Researcher: A phenylalanine sits among the aliphatic side chains of a long helix on our target, the histone-fold domain of transcription initiation factor TFIID subunit 12 from Drosophila melanogaster. The design facing it is a 93-residue minibinder.

Target sequence: TKPRLTELVREVDTTTQLDEDVEELLLQIIDDFVEDTVKSTSAFAKHRKSNKIEVRDVQLHFERKYNM

Starting binder: SLPEEIVERMVSRFEERFVEYTSSDSREELLIVKAIGLAAALFPFEPNPGIVEEIERVLDEVIEELKEEADEETVERVERLVDSIIRAYRRSN

The two are predicted to dock like this:
């Protein structure tokens, strides 16, 4: 199983260089976070019948995903 | 540096995915998503202080760019939301 991102980032504090495999996993987790954010936000605006993403669409994504 | 590389990857991917999923060239919309997304990243990632500093530095830049693209009300909404996210993170860490 994959370690959680929080565990990987904490261990980075103790080194100046990441293993190639650890760096690849970190970048993939970052990519997934970004893709989910953009995809969801875009879908919320479209669901509102809008041609423009607004602050409320982004806020809704994070409220649902992270209870922000 | 590693913090700069990590945050630059995040920024670059926001730009790429925005175009892919919206088919839009709106700078304002991109900057709104990017600013709030970078701030929100603090929660799932719980990054080390170096990465946090870099996120905050880049957030300042993104918000300054947004001021050039969006009206004052929109900028204020983004600023308040970003600030709220960061304060909530600091209270829990």

How do they fit together?

Modeller: Every structure and every effect on binding here is computed, with nothing measured. That phenylalanine is target F33, which meets A41, P44 and F45 of binder helix 2. Binder helix 1 follows the target's hydrophobic stripe from L26 to V38 and forms salt bridges to target D31. Helices 2 and 4 share the target surface from V55 onward.

Researcher: What do R77E and S84R do in helix 4?

Modeller: Computed binding goes up slightly, and this mutant becomes the template, the design we build on and compare against. E77 rests against target V55, as the arginine did. S84 had no stable partner, whereas R84 just reaches target Q59, E63 and M68. A long, positive side chain may suit the area around that glutamate, but the two mutations are not separated.

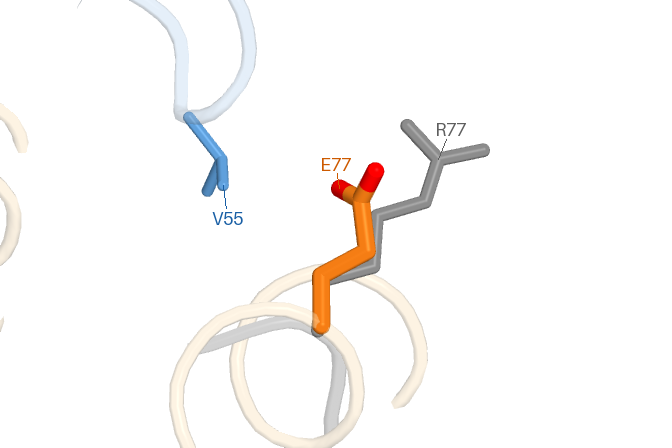
Binder mutation R77E beside target V55, with the old side chain in gray, the new one in orange and the target in blue. Here and below, any dashes link polar atoms that lie close in one sampled model; the text goes by what most predictions agree on, which may be fewer bonds.

Researcher: What about V33L in helix 2 with N48F in the following loop?

Modeller: Computed binding goes down sharply. Binder V33 lay against target I53, and N48 had no lasting contact in the template. The mutant cannot be placed reliably on the target, so there are no new contacts to explain the loss.

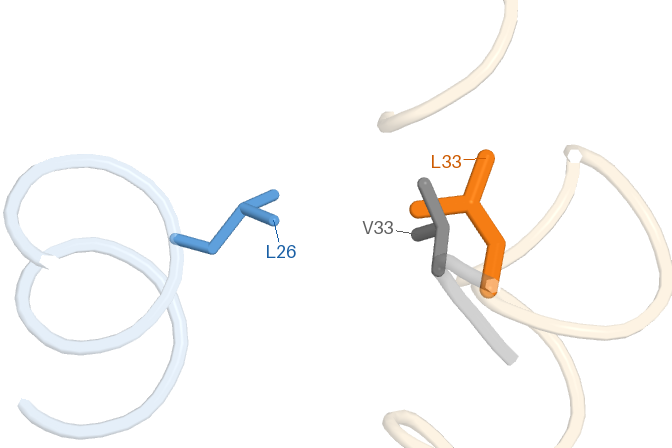
V33L with target L26, the old binder superimposed on the new pose.

Researcher: Suppose we combine I36Q and G37F in helix 2 with V78M and I85W in helix 4.

Modeller: That brings a large drop in computed binding, with no dependable pose. I36 sat against target V58 and F62, while the other three only grazed the target. Glutamine puts a polar group on a hydrophobic patch, and the larger side chains may not fit, though no single mutation can be blamed.

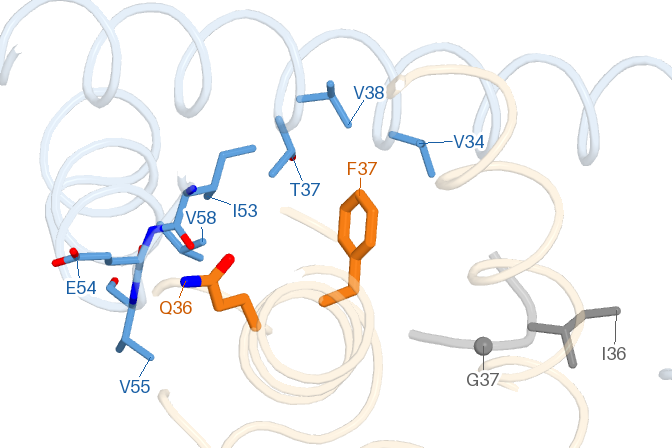
I36Q and G37F near target V34, T37, V38, V55 and V58, with the old binder overlaid on the new pose.

Researcher: And E28D with I32Y, early in helix 2?

Modeller: Down goes computed binding, by a wide margin. E28 formed a salt bridge with target K52, and I32 covered target V55. The mutant's placement is uncertain, so I can only suggest that aspartate is too short or tyrosine too bulky.

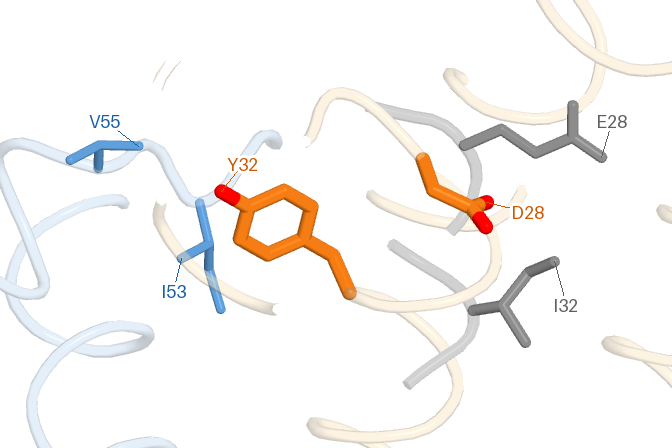
I32Y and E28D with target I53 and V55, the old binder aligned to the new pose.

Researcher: How does I6M in helix 1 fare with G37V in helix 2?

Modeller: Computed binding falls steeply. M6 keeps the isoleucine's contact with target L26 and adds L27. V37 presses on target F33 and T37, where glycine hardly reached the surface. Elsewhere, salt bridges rearrange and binder F14 loses target T37. Both mutants that enlarge G37 do badly, which suggests little room there, although each carries other mutations.

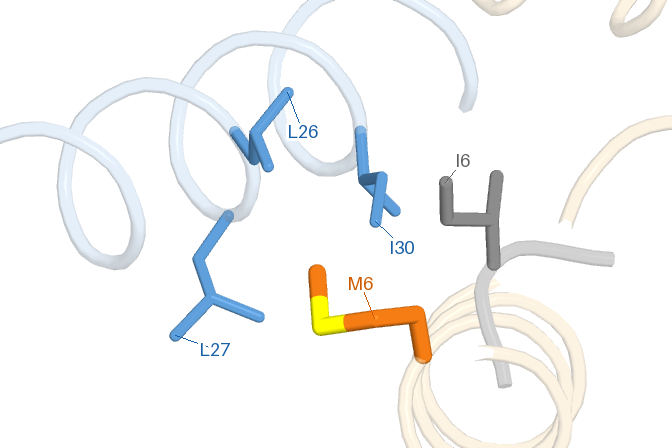
I6M alongside target L26, L27 and I30.

Researcher: What happens with E29A and V33L, both in helix 2?

Modeller: Computed binding goes down. E29 lay against target K52 and I53 and hydrogen-bonded to the I53 backbone, whereas alanine keeps only the packing on I53. Leucine shifts position 33 from target I53 to V38 and V58. The lost hydrogen bond is a plausible cause, since a methyl group cannot replace it.

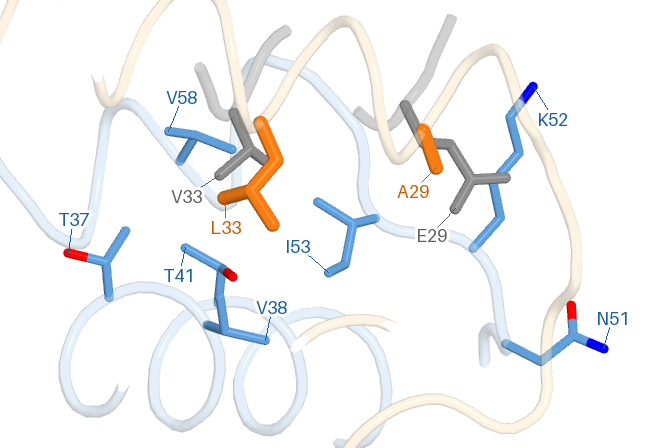
V33L and E29A among target V38, K52, I53 and V58.

Researcher: What does E5R do by itself in helix 1?

Modeller: It nudges computed binding up, and the template takes it on. E5 sat close to target E23, two negative charges together, while R5 forms a salt bridge with it. Turning repulsion into attraction probably explains the small gain. Nearby, binder L2 picks up target E23, and binder I6 picks up target L27.

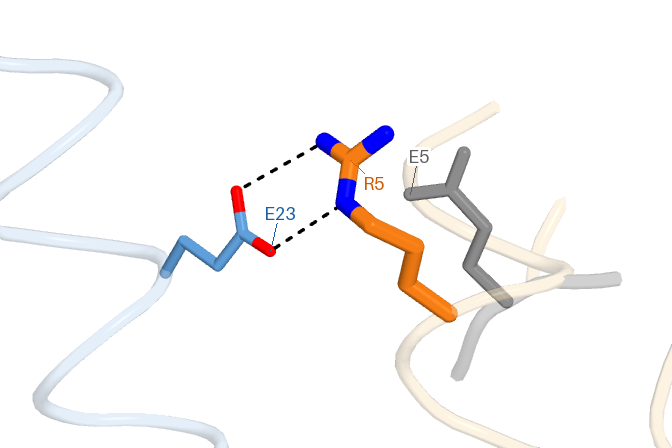
E5R next to target E23.

Researcher: With R5 in place, what comes of V33L and N48F?

Modeller: Computed binding is about level, so neither is kept. L33 retains the valine's contact with target I53 and adds T41. F48 reaches target V22 and L26, where asparagine had no regular partner, but binder I6 and R9 lose contacts. The same pair did far worse on the earlier template, and the contacts do not explain the difference.

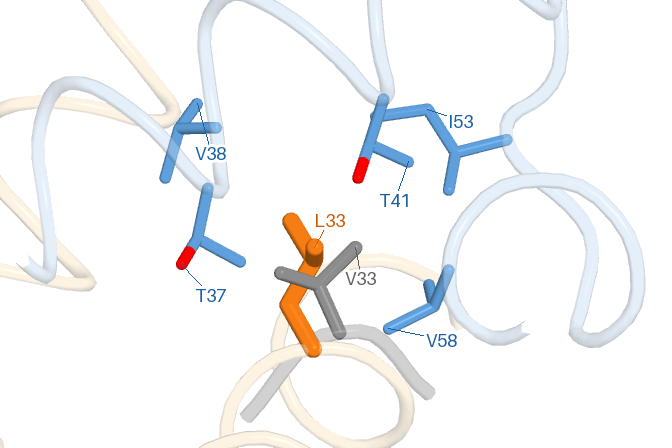
V33L surrounded by target T37, V38, T41, I53 and V58.

Researcher: Take R9Y and Y21E in helix 1, plus I36L and A40G in helix 2.

Modeller: There is little change in computed binding. Y9 replaces the salt bridge to target D31 with a hydrogen bond and adds packing on target I30. E21 stays against target V38 and K39 but loses the hydrogen bonds to E35 and S42. L36 trades target F62 for V55. G40 gives up alanine's packing on target F62 and M68, and its backbone hydrogen-bonds to target Y66. Gains and losses may cancel, and the template stays.

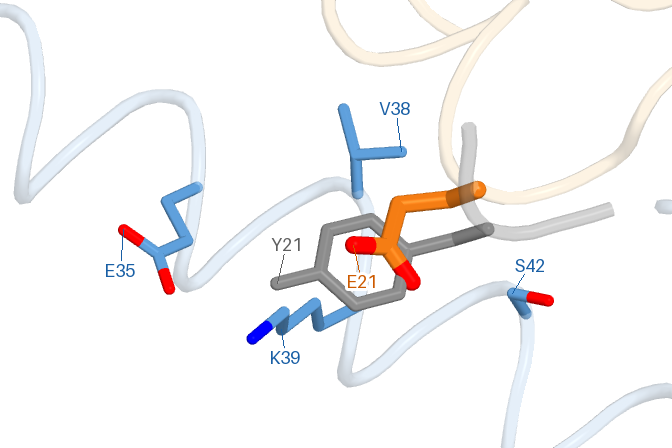
Y21E facing target E35, V38, K39 and S42.

Researcher: How about M10L, V33L, A40G and L81A, spread over helices 1, 2 and 4?

Modeller: Computed binding goes up, and all four enter the template. L10 covers target I30 as methionine did. L33 moves from target I53 to V38 and V58, and G40 again exchanges side-chain packing for the backbone bond to target Y66. A81 only skims target V55 and Q59, where leucine leaned on Q59. Binder F14 also gains target F33, and R17 gains a salt bridge to target E35, though E28 loses its own to target K52. Trimming two side chains may let the helices settle better, but the credit belongs to the set.

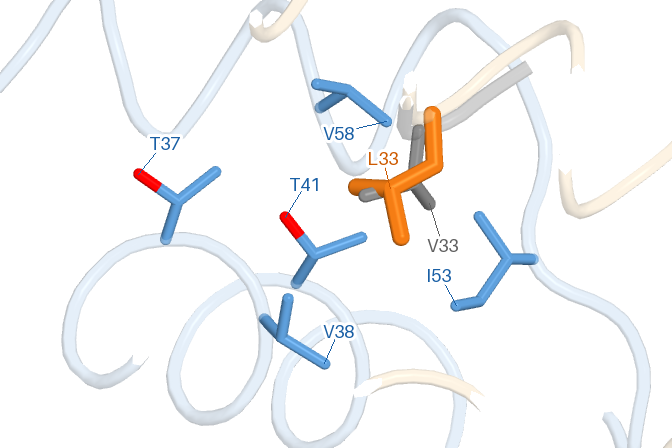
V33L shown with target T37, V38, T41, I53 and V58.

Researcher: From there, what do R17L, E29D, P44I and A81V give?

Modeller: Computed binding holds about steady, and none is carried forward. In helix 1, L17 keeps target V34 and V38 but cannot form arginine's salt bridge to E35. In helix 2, D29 preserves the bond to the target I53 backbone, and I44 meets target F33 as proline did. V81 restores helix 4's packing on target Q59. The replacements seem to do much the same jobs.

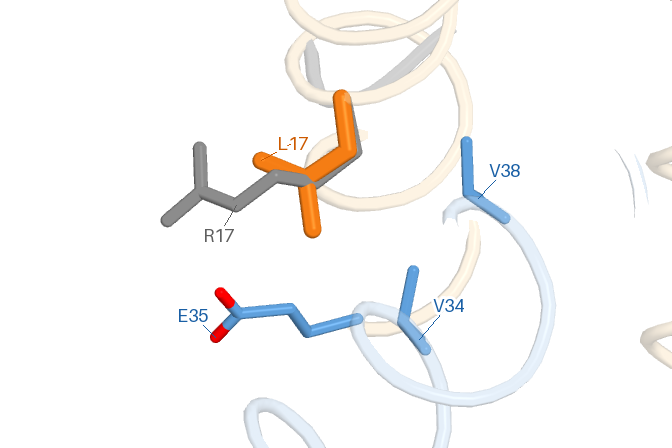
R17L beside target V34, E35 and V38.

Researcher: And Y21E, I36L, P44V and R84Y together?

Modeller: They leave computed binding roughly where it was. E21 loses the tyrosine's hydrogen bonds but remains in contact. L36 keeps target V58, exchanging V55 and F62 for Q59, and V44 stays on target F33. In this template, R84 forms a salt bridge with target E63 and a hydrogen bond to the M68 backbone. Y84 lies against both and hydrogen-bonds to E63, which may compensate. The template is unchanged.

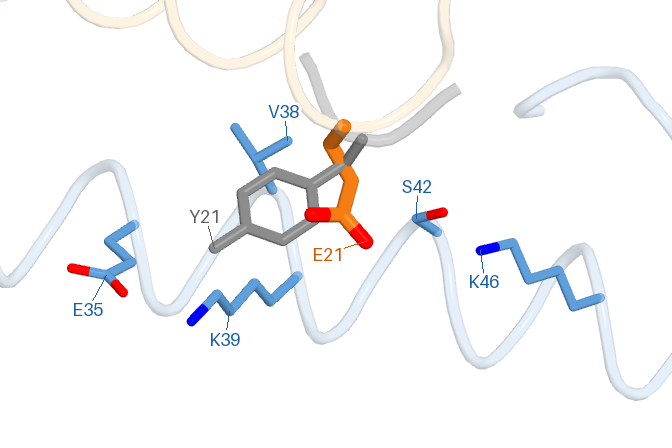
Y21E near target E35, V38, K39, S42 and K46.

Researcher: What if the only mutations are R9Y and A81V?

Modeller: Computed binding hardly moves. Here R9 rests on target L27 and I30. Tyrosine keeps both and adds a hydrogen bond to target D31, while V81 makes firmer contact with target Q59 than alanine. Losses elsewhere, including binder R17's salt bridge, may offset these additions, and the pair is not adopted.

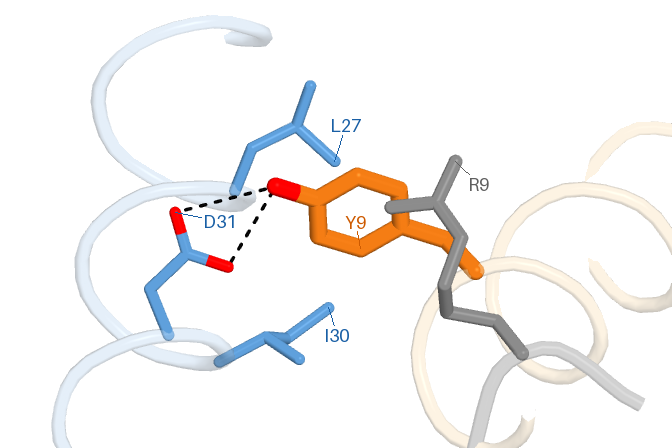
R9Y against target L27, I30 and D31.

Researcher: Along helix 1, what is the effect of R5Y, R13I, F14L and R17A?

Modeller: Computed binding drops. The arginines formed salt bridges with target E23, D31 and E35, and all of those go, although Y5 still hydrogen-bonds to E23. F14 spanned target F33, V34, T37 and V38, whereas leucine reaches only V34. Either the lost charge pairing or the smaller hydrophobic footprint could be responsible, or both.

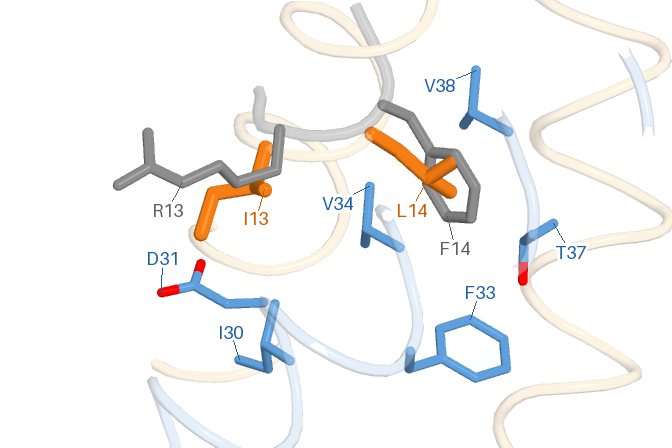
R13I and F14L over target I30, D31, F33, V34, T37 and V38.

Researcher: How does Y21E do when paired with F43Q in helix 2?

Modeller: About the same computed binding results, so the template stands. Q43 lies against target Y66 just as phenylalanine did, suggesting that a ring is optional there. E21 touches target V38, K39 and S42 without the tyrosine's hydrogen bonds.

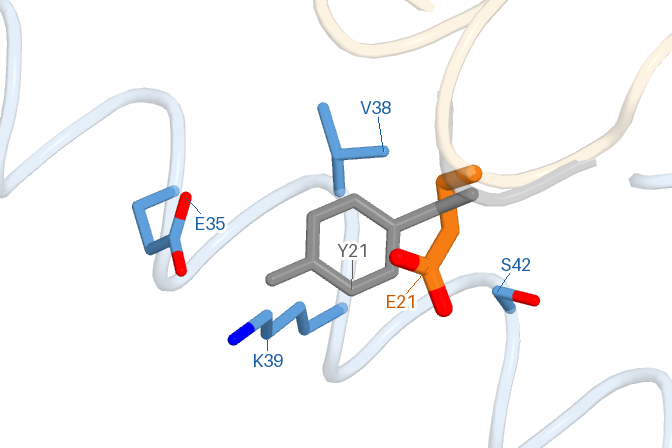
Y21E with target E35, V38, K39 and S42.

Researcher: Consider L2F at the start of helix 1, with R9Y, G40A and A81V.

Modeller: This mutant sends computed binding down. F2 keeps leucine's contact with target E23 and adds L26. A40 meets target F33, F62 and M68, but glycine's backbone bond to Y66 disappears. Y9 and V81 make the same contacts as when they were neutral as a pair, which points to L2F or G40A. The added methyl may hold helix 2 away from target Y66, but that is not isolated.

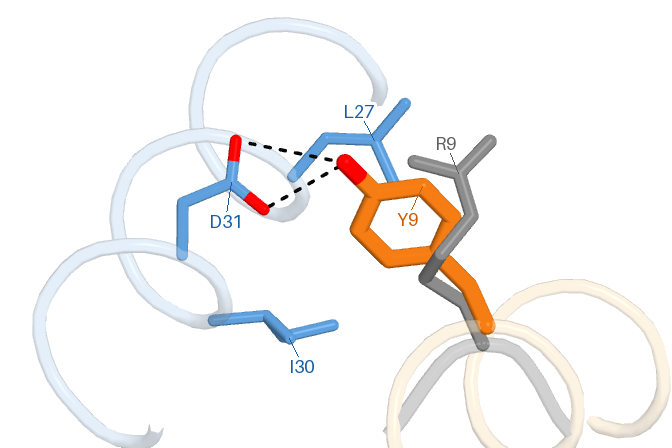
R9Y near target L27, I30 and D31.

Researcher: What about R9Y, Y21E, E29Q and I36L?

Modeller: Computed binding is essentially flat, and the template stays. Y9 again adds a hydrogen bond to target D31. E21 loses target E35 and K39 but hydrogen-bonds to S42, and L36 lets go of target F62. Q29 keeps glutamate's contact with target K52 and its bond to the I53 backbone, so that bond may matter more than the charge.

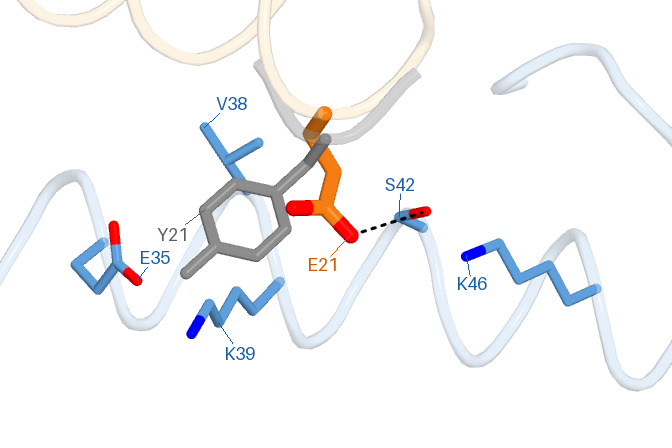
Y21E among target E35, V38, K39, S42 and K46.

Researcher: And Y21E with I36L, on their own?

Modeller: No real shift appears in computed binding. E21 rests on target V38, K39 and S42 without the former hydrogen bonds, and L36 holds target V55 and V58 but not F62. The pair seems tolerated, with no advantage that would put it in the template.

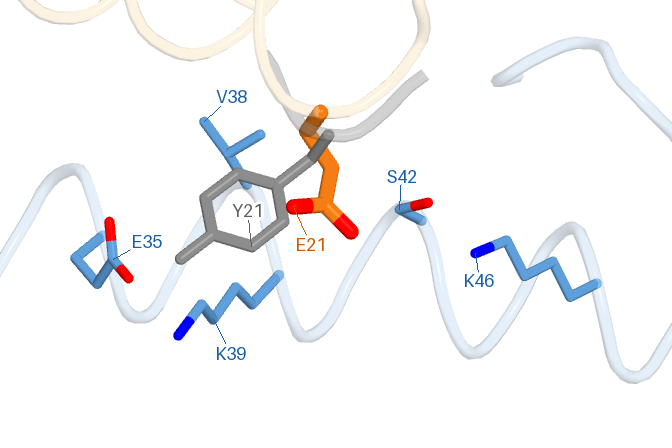
Y21E alongside target E35, V38, K39, S42 and K46.

Researcher: Which design comes out best overall?

Modeller: The template carrying E5R, M10L, V33L, A40G, R77E, L81A and S84R. Its computed binding is far above that of the starting binder, and its interface is predicted with confidence.

Its sequence: SLPERIVERLVSRFEERFVEYTSSDSREELLILKAIGLAGALFPFEPNPGIVEEIERVLDEVIEELKEEADEETVEEVERAVDRIIRAYRRSN

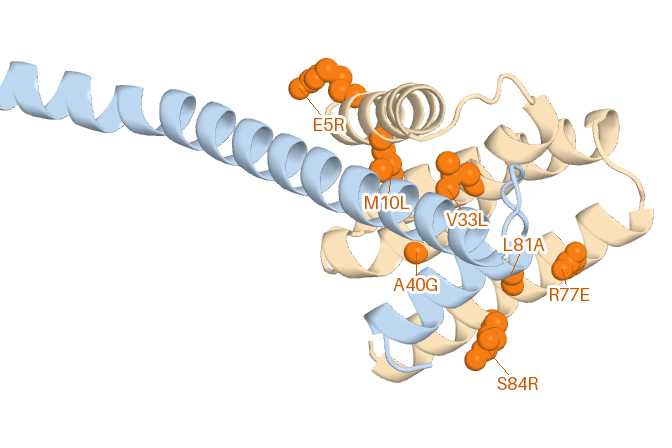
The whole final complex, with the target in pale blue, the binder in pale orange and side chains that differ from the start as orange spheres.

Researcher: So what does this target want from a binder?

Modeller: The predictions favor a helix 1 that covers the target's hydrophobic stripe with I6, L10 and a broad ring at F14, while arginines at 5, 13 and 17 pair with target E23, D31 and E35. On helix 2, they favor aliphatic side chains at 32, 33 and 36 for target V38, V55 and V58, and glycine at 37 and 40. Position 29 suits a side chain that can hydrogen-bond to the target I53 backbone, and nonpolar residues at 41 and 44 cover target F33. On helix 4, arginine or tyrosine at 84 reaches target E63 and M68.

Binder positions 9, 21, 43 and 44 appear to allow some variety. The predictions argue against a negative charge beside target E23. Judging from combined mutations, they also disfavor stripping helix 1 of its arginines and F14, cutting position 29 to alanine, making 36 polar, or adding bulk at 32 or 37.